The target is an antitoxin SocA-like Panacea domain-containing protein from Prevotellaceae, possibly just one domain of it. The site is a mostly helical surface of aromatic and charged side chains, together with the chain's C-terminal tail.

Target sequence: MPLSSVDFANQLRNMAYKRHSINLNKTQVNKLLFMCYGFYLAFYNQRLFHEPPKAWPYGPVFPNVYKQYSLFEVPIYIPEEKNKEFENDERAKGILTQVVDKYSHISAYDLSLWSHLPGGPWSQTVYGIKGDKNSGWNKEISDDLIKNYFAKE

Starting binder, a 125-residue nanobody: EVQLVESGGGLVQPGGSLRLSCAASGFTISYSWVSWVRQAPGKGLEWIGRIIGEDNISYNPSLKSLVTISRDNSKNTLYLQMNSLRAEDTATYYCAKREYVFDVSSGSLLPKYYWGQGTTVTVSS

Predicted structure:
């Protein structure tokens, strides 16, 4: 049974709190989850979950994660069956643990700047490579762009 | 503390084979970027290959037919199998872990490398 973007966001929030006493805000959750998604693609050539990130003015965003936090602060609740599924996924657990341990102290501001960097996956999606600018936001940031950035030599 | 310890080097005759080991501690190989690099006496560093995660392996094209990178996750150890060895393969062989550090001043993830001490391979009659 595949875990969703929100399921991984809740695991990420829980890890940051339990391991470092950090309460990640909405921006941090989205950007750190984008790192997890990207490293997982680079390391395993597979999606961490089936919901690709989208290009918003805000940067790369997982819309369901963003929507989850938009109304009220949501308590961390992880059903036992979902936590068991996560704990059995050594690849995902490893990637999330490394990202939390290394980057959960980075400010939402600095993570947002990073996610907009020229040449990065978001920038290439928004501005295009060959000069054909497709209008509108909410375009999928392709797995190839993401993988190329995180696996760049 | 991140640590890498290479072993398995030694003297081998031309045409022989050798398997080098890189034992890792302080990090998990299966979600890391680890490379094999060598340095022949009096020469610069030469990249051999690298593994990202479990199955994303890439080799130096000039060495691709002679080497194979593999891993044993239960021992947290990376291997370099070398076949049909030649005198020009005489070198000190290193494994190196690549880590990304968030650099606030540039707003970028930048590489940092941790190196082992190396293990020496001598190919000689």
């Amino acid at each position: 049974m595949p875990l969703s973007s929100v399921d991984f966001a809740n695991q990420l929030r829980n890890m940051a709190y339990k391991r470092h006493s950090i309460n990640l805000n909405k921006t941090q959750v989205n950007k750190l989850l984008f790192m997890c998604y990207g490293f997982y693609l680079a390391f395993y050539n597979q999606r961490l979950f089936h919901e690709p990130p989208k290009a918003w003015p805000y940067g790369p965003v997982f819309p369901n994660v963003y929507k989850q936090y938009s109304l009220f602060e949501v308590p961390i609740y992880i059903p036992e069956e979902k936590n068991k599924e996560f704990e059995n996924d050594e690849r995902a657990k490893g990637i999330l643990t490394q990202v939390v341990d290394k980057y959960s102290h980075i400010s939402a501001y600095d993570l947002s700047l990073w996610s907009h960097l020229p040449g990065g996956p978001w920038s290439q999606t928004v501005y295009g490579i060959k000069g054909d600018k497709n209008s509108g936001w909410n375009k999928e940031i392709s797995d190839d762009l993401i993988k190329n950035y995180f696996a760049k030599e | 503390e991140v640590q890498l310890v290479e072993s398995g080097g030694g003297l081998v005759q031309p045409g022989g084979s050798l398997r080098l080991s890189c034992a890792a501690s302080g990090f998990t190989i299966s979600y890391s970027w680890v490379s094999w690099v060598r340095q022949a006496p009096g020469k610069g560093l030469e990249w051999i290959g690298r593994i990202i995660g479990e199955d994303n392996i890439s080799y130096n094209p000039s060495l691709k037919s002679l080497v194979t990178i593999s891993r044993d996750n239960s021992k947290n150890t990376l291997y370099l199998q070398m076949n049909s060895l030649r005198a020009e393969d005489t070198a000190t062989y290193y494994c190196a872990k690549r880590e990304y550090v968030f650099d606030v001043s540039s707003g970028s993830l930048l590489p940092k490398y941790y190196w082992g001490q190396g293990t020496t391979v001598t190919v000689s009659s």

Numbering runs sequentially along each chain, not by an antibody scheme. All structures and binding effects here are computed, not measured, and may be mistaken.

## Step 1: Positions 32, 52, 53 and 109

For binding, Ser32→Tyr, Ile52→Tyr, Gly53→Tyr and Leu109→Ile together are predicted to be highly detrimental. No reliable complex emerges. In the starting baseline, Ile52 rests against target Ala42, Phe43 and Ala151, and Leu109 against target Met35, Tyr103 and Trp114. Three new tyrosines near target Phe43 could crowd the interface, but no single edit can be blamed.

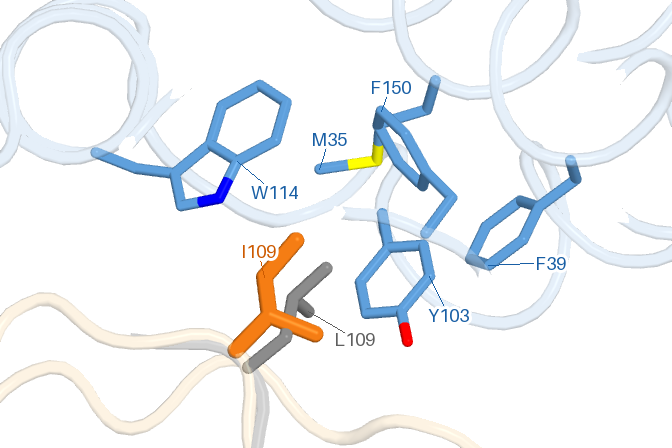
Leu109→Ile, with the old side chain gray, the new one orange, and target residues including Met35, Tyr103 and Trp114 blue. The close-ups each come from a single predicted structure, whose polar contacts are dashed; the text goes by what most predictions agree on, which may be fewer bonds.

## Step 2: Positions 31 and 100

With Tyr31→Phe and Tyr100→Leu, predicted binding is stronger than the baseline's. In CDR1, Phe31 keeps the contact with target Gly94, adds target Tyr44 and Glu90, and makes a backbone hydrogen bond to target Gln98. In CDR3, Leu100 still meets target Phe39 and Tyr103 but gives up a hydrogen bond to the target's Phe150 backbone. Binder Phe102 also loses some packing. Both edits carry forward.

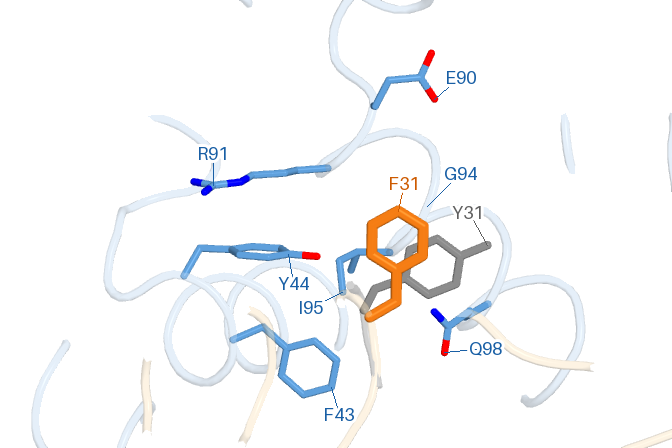
Tyr31→Phe among target Tyr44, Glu90, Gly94 and Gln98.

## Step 3: Position 109

In silico, Leu109→Val should sharply lower affinity. The binder no longer settles into a dependable pose. Valine is shorter and branches nearer the backbone, so it probably cannot fill the hydrophobic space that leucine occupies against target Met35, Tyr103 and Trp114. Leucine stays.

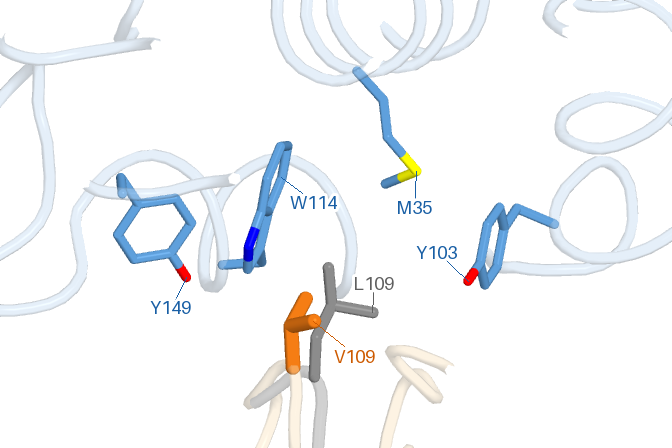
Leu109→Val beside target Met35, Tyr103 and Trp114.

## Step 4: Position 31

For the binder carrying Phe31→Tyr, modelled association is disfavored relative to the baseline. The ring trades target Tyr44 and Glu90 for Phe43 and Gln98, perhaps shifting to accommodate its hydroxyl. This reversal isolates one edit from step 2 and supports keeping Phe31.

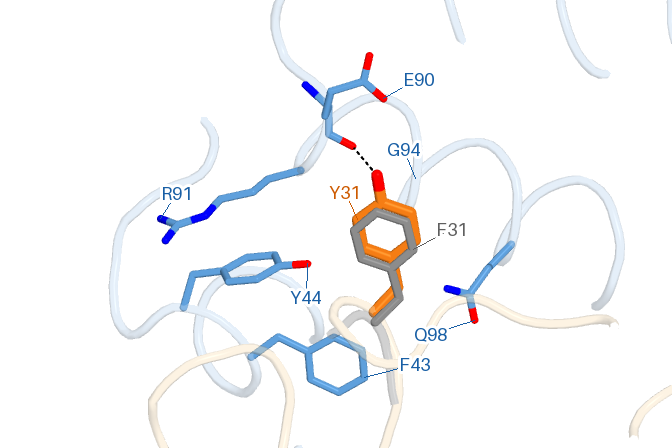
Phe31→Tyr near target Phe43, Tyr44, Glu90 and Gln98.

## Step 5: Position 99

Glu99→Tyr is expected to make the binder far less potent than the baseline. No convincing bound arrangement is found. Glu99 in CDR3 lies against target Lys102, where a bulky neutral ring plausibly sacrifices both fit and charge complementarity. The edit is dropped.

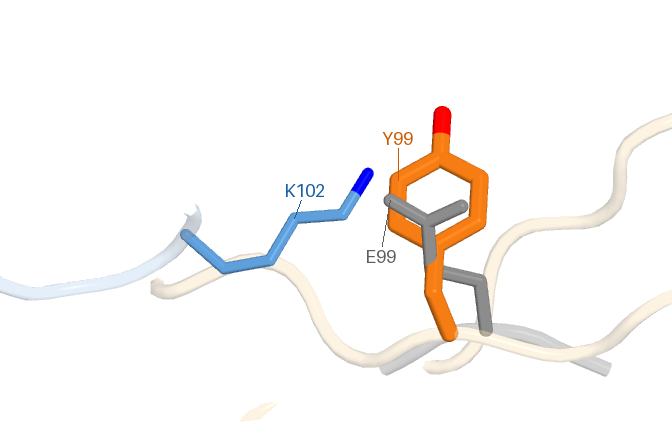
Glu99→Tyr next to target Lys102.

## Step 6: Position 54

Introducing Glu54→Asp improves predicted binding. Either acid at this CDR2 position contacts target Tyr44 and forms a salt bridge with target Arg91, so the contacts don't explain the gain. The shorter side chain may lose less freedom on binding. Asp54 joins the baseline.

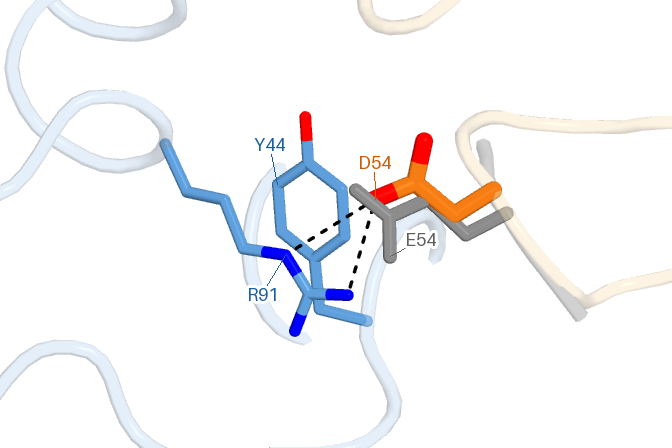
Glu54→Asp with target Tyr44 and Arg91.

## Step 7: Position 30

As far as computed binding goes, Ser30→Asp is detrimental. Its backbone hydrogen bond to target Tyr44 survives, while binder Phe31 gains target Arg91 and binder Ile52 loses target Ala151. These shifts offer no clear cause. Ser30 remains.

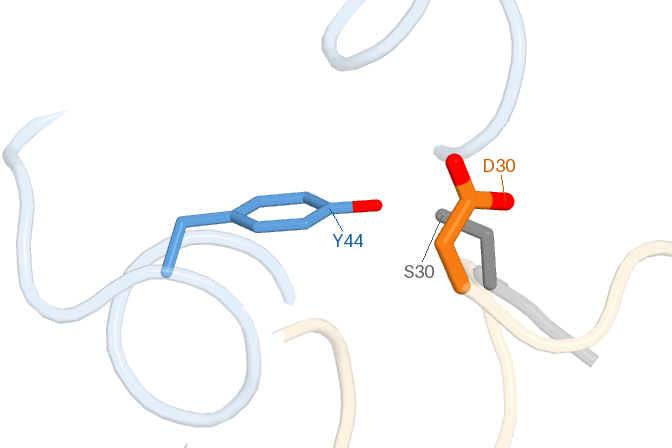
Ser30→Asp beside target Tyr44.

## Step 8: Position 107

The Gly107→Ala variant is predicted to bind more strongly than the baseline. This CDR3 glycine only grazes target Trp114 and Leu117, whereas alanine sits against target Leu113, and binder Phe102 regains target Tyr103. The methyl group likely adds hydrophobic contact and may steady the loop. Ala107 is kept.

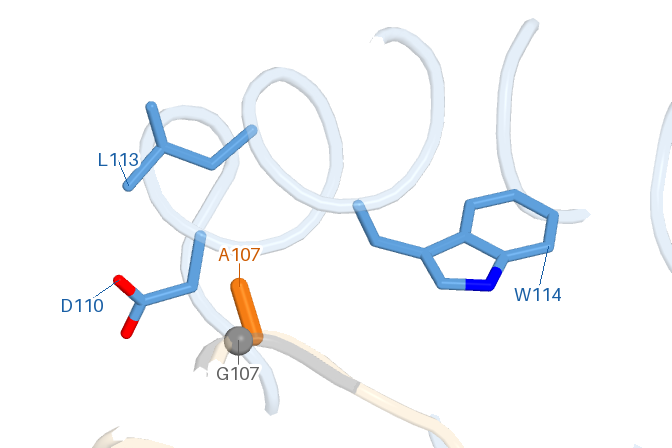
Gly107→Ala near target Asp110, Leu113 and Trp114.

## Step 9: Positions 52 and 108

In silico, Ile52→Met with Ser108→Ala should leave affinity about unchanged. Met52 adds target Ala42 to its contacts with Phe43 and Ala151, and position 108 still just brushes the target. Binder Phe102 loses target Tyr103, possibly offsetting the gain. The baseline stands.

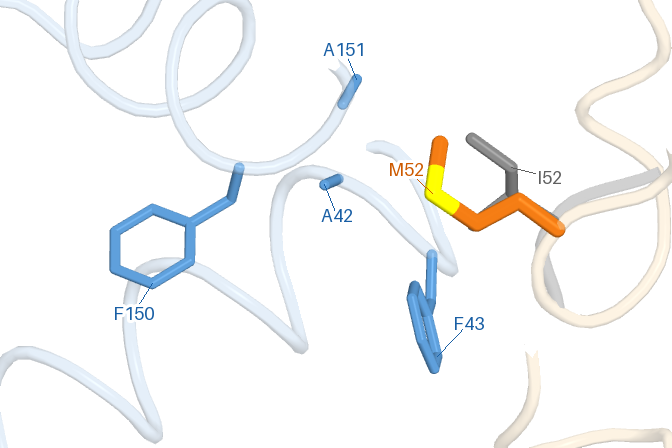
Ile52→Met with target Ala42, Phe43 and Ala151.

## Step 10: Positions 31 and 33

With Phe31→Thr and Trp33→Asp, modelled association is heavily disfavored. Thr31 adds a hydrogen bond to target Gln98 but leaves target Glu90 and Gly94. Trp33 lies along the target's tail, Ala151 to Glu153, while Asp33 makes no lasting contact. Lost packing and repulsion from target Glu153 could both contribute. Neither edit is kept.

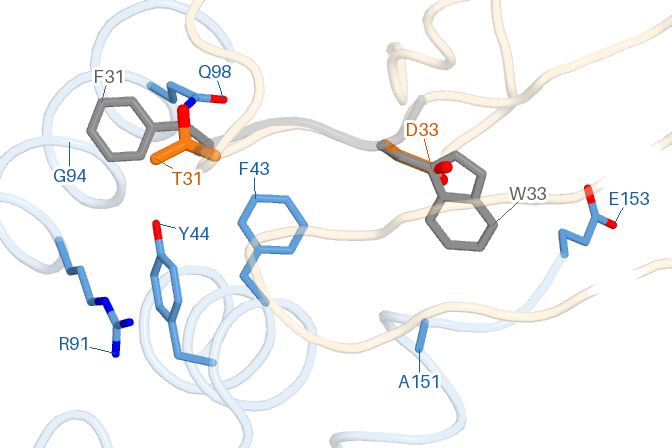
Phe31→Thr and Trp33→Asp with target Gly94, Gln98, Ala151 and Glu153.

## Step 11: Positions 30, 99, 100 and 109

Ser30→Thr, Glu99→Asp, Leu100→Ile and Leu109→Ile are expected to leave the binder much less potent. Each looks conservative, yet together they yield no trustworthy pose. Isoleucine's branching may fit poorly where the leucines meet target Phe39, Met35 and Trp114, though the effects can't be separated. All are discarded.

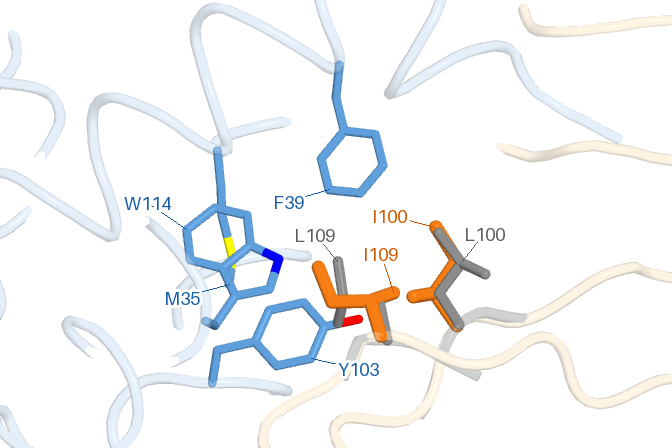
Leu109→Ile and Leu100→Ile among target Met35, Phe39, Tyr103 and Trp114.

## Step 12: Positions 30 and 33

Introduced together, Ser30→Gly and Trp33→Arg impair predicted binding. Arg33 replaces tryptophan's packing with a salt bridge to target Glu153 and a hydrogen bond to the target's Ala151 backbone. Gly30 keeps the backbone bond to target Tyr44. Glycine may loosen CDR1, or the lost ring may matter; the contacts don't settle it. The baseline is unchanged.

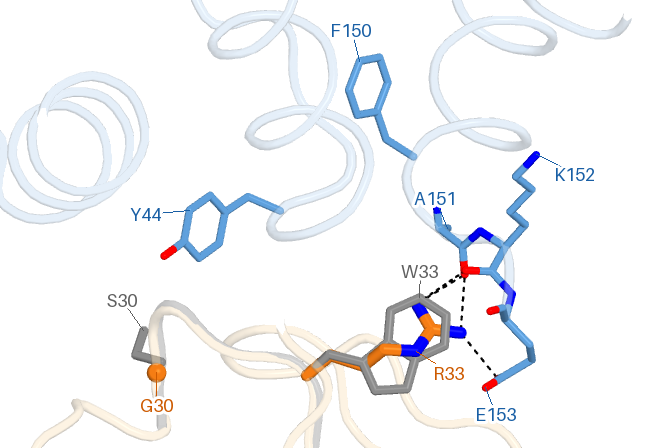
Trp33→Arg and Ser30→Gly with target Tyr44, Ala151 and Glu153.

## Step 13: Positions 50 and 53

For predicted binding, Arg50→His with Gly53→Val is severely detrimental. The binder cannot be placed reliably. Mostly neutral histidine is unlikely to preserve Arg50's salt bridge to target Glu153, and valine may not fit where glycine skims target Phe43 and Tyr44. Both CDR2 edits are dropped.

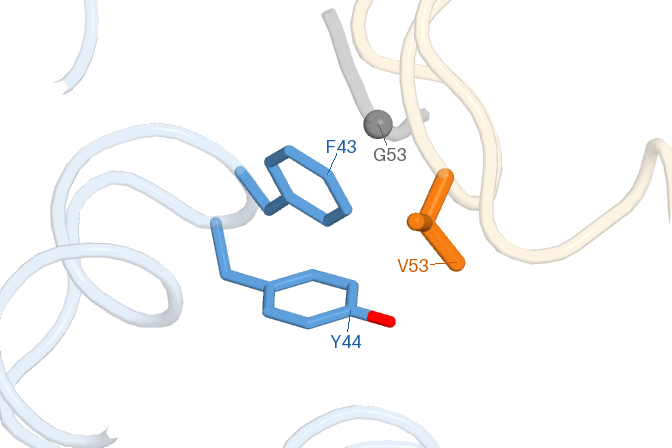
Gly53→Val beside target Phe43 and Tyr44.

## Step 14: Positions 28, 33, 52 and 108

With Thr28→Asp, Trp33→Arg, Ile52→Met and Ser108→Ala, computed binding is stronger than the baseline's. Where tryptophan only packed, Arg33 forms a salt bridge with target Glu153 and hydrogen bonds to the backbone of target Ala151 and Lys152. Met52 exchanges target Ala151 for Ala42. Asp28 has no stable contact, Ala108 remains peripheral, and binder Ser30 and Phe31 lose their backbone bonds to the target.

Three of these edits appeared in steps 9 and 12 without a gain, so the credit belongs to the combination. All four carry forward.

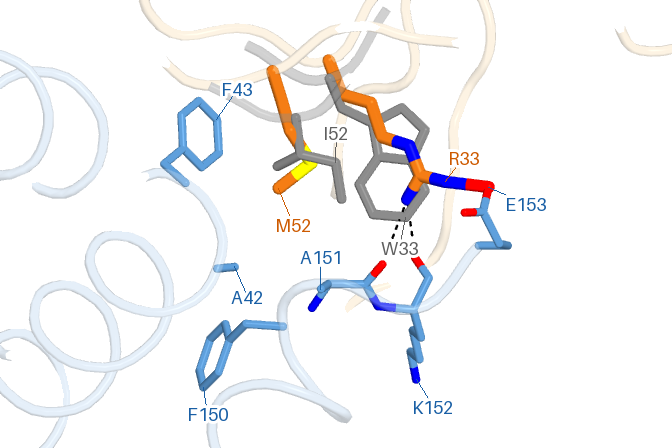
Trp33→Arg and Ile52→Met with target Ala42, Phe43, Ala151, Lys152 and Glu153.

## Step 15: Position 53

In silico, Gly53→Arg should greatly reduce affinity. No credible complex forms, as with the earlier tyrosine and valine variants, but here the edit stands alone. There may be too little room beside target Phe43 and Tyr44, or the loop may need glycine's backbone flexibility. Gly53 stays.

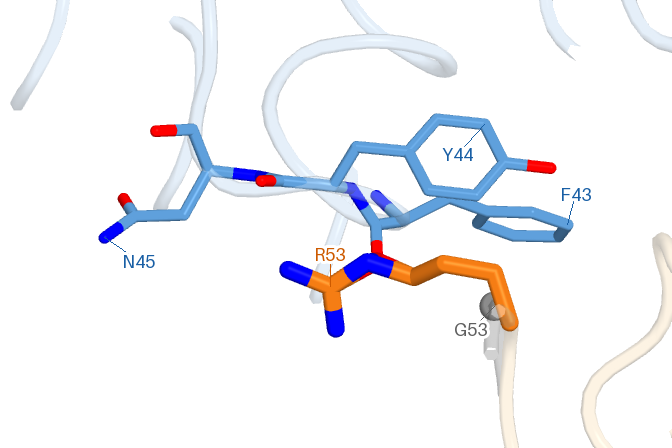
Gly53→Arg near target Phe43, Tyr44 and Asn45.

## Step 16: Position 58

For the binder carrying Ser58→Lys, predicted association is on par with the baseline. Serine makes no steady contact, and lysine only just reaches target Glu153, while binder Arg33 loses its hydrogen bonds to the target's tail. Any added attraction may simply be cancelled, and the edit is not adopted.

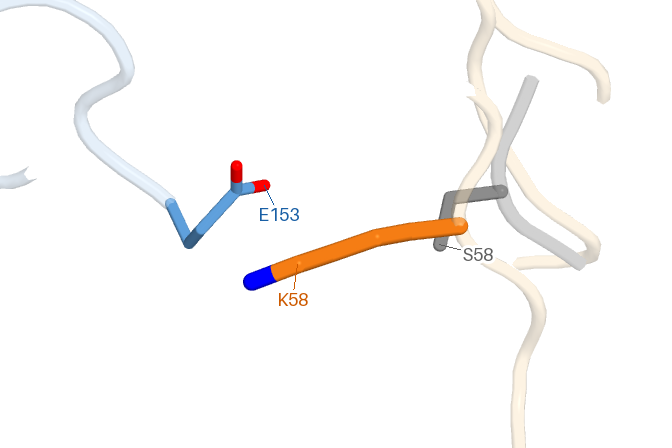
Ser58→Lys near target Glu153.

## What the target wants

The best design comes from step 14 and is predicted to bind far better than the start, with a confidently modelled interface. It carries Thr28→Asp, Tyr31→Phe, Trp33→Arg, Ile52→Met, Glu54→Asp, Tyr100→Leu, Gly107→Ala and Ser108→Ala.

Final sequence: EVQLVESGGGLVQPGGSLRLSCAASGFDISFSRVSWVRQAPGKGLEWIGRIMGDDNISYNPSLKSLVTISRDNSKNTLYLQMNSLRAEDTATYYCAKRELVFDVSSAALLPKYYWGQGTTVTVSS

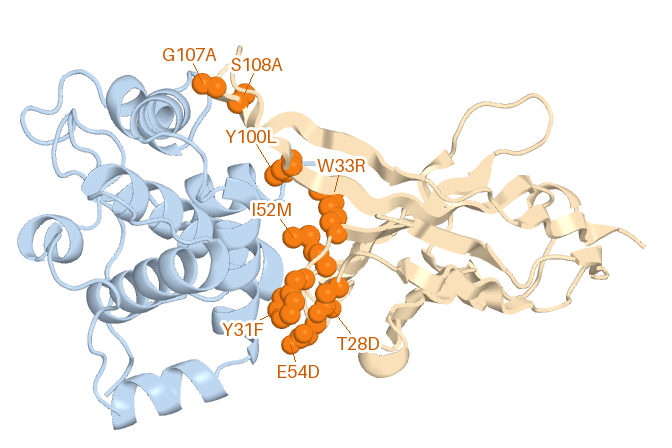
The final complex, with the target pale blue, the binder pale orange, and side chains that differ from the start as orange spheres.

The predictions favor hydrophobic CDR3 contacts: Leu100 on target Phe39, Phe102 and Leu109 around target Tyr103 and Trp114, and a small Ala107 against target Leu113. In CDR1 they prefer phenylalanine to tyrosine at 31, over target Gly94. In CDR2, isoleucine or methionine at 52 covers target Phe43.

Around this packing they favor complementary charge: a short acid at 54 for target Arg91, and glutamate retained at 99 near target Lys102. The target's tail accepts tryptophan at binder position 33, or arginine alongside the other step 14 edits.

They argue against bulk at binder positions 53 and 99, valine at 109 and aspartate at 30. Isoleucine at 109 and an acid at 33 also look risky, though both appear only with other edits.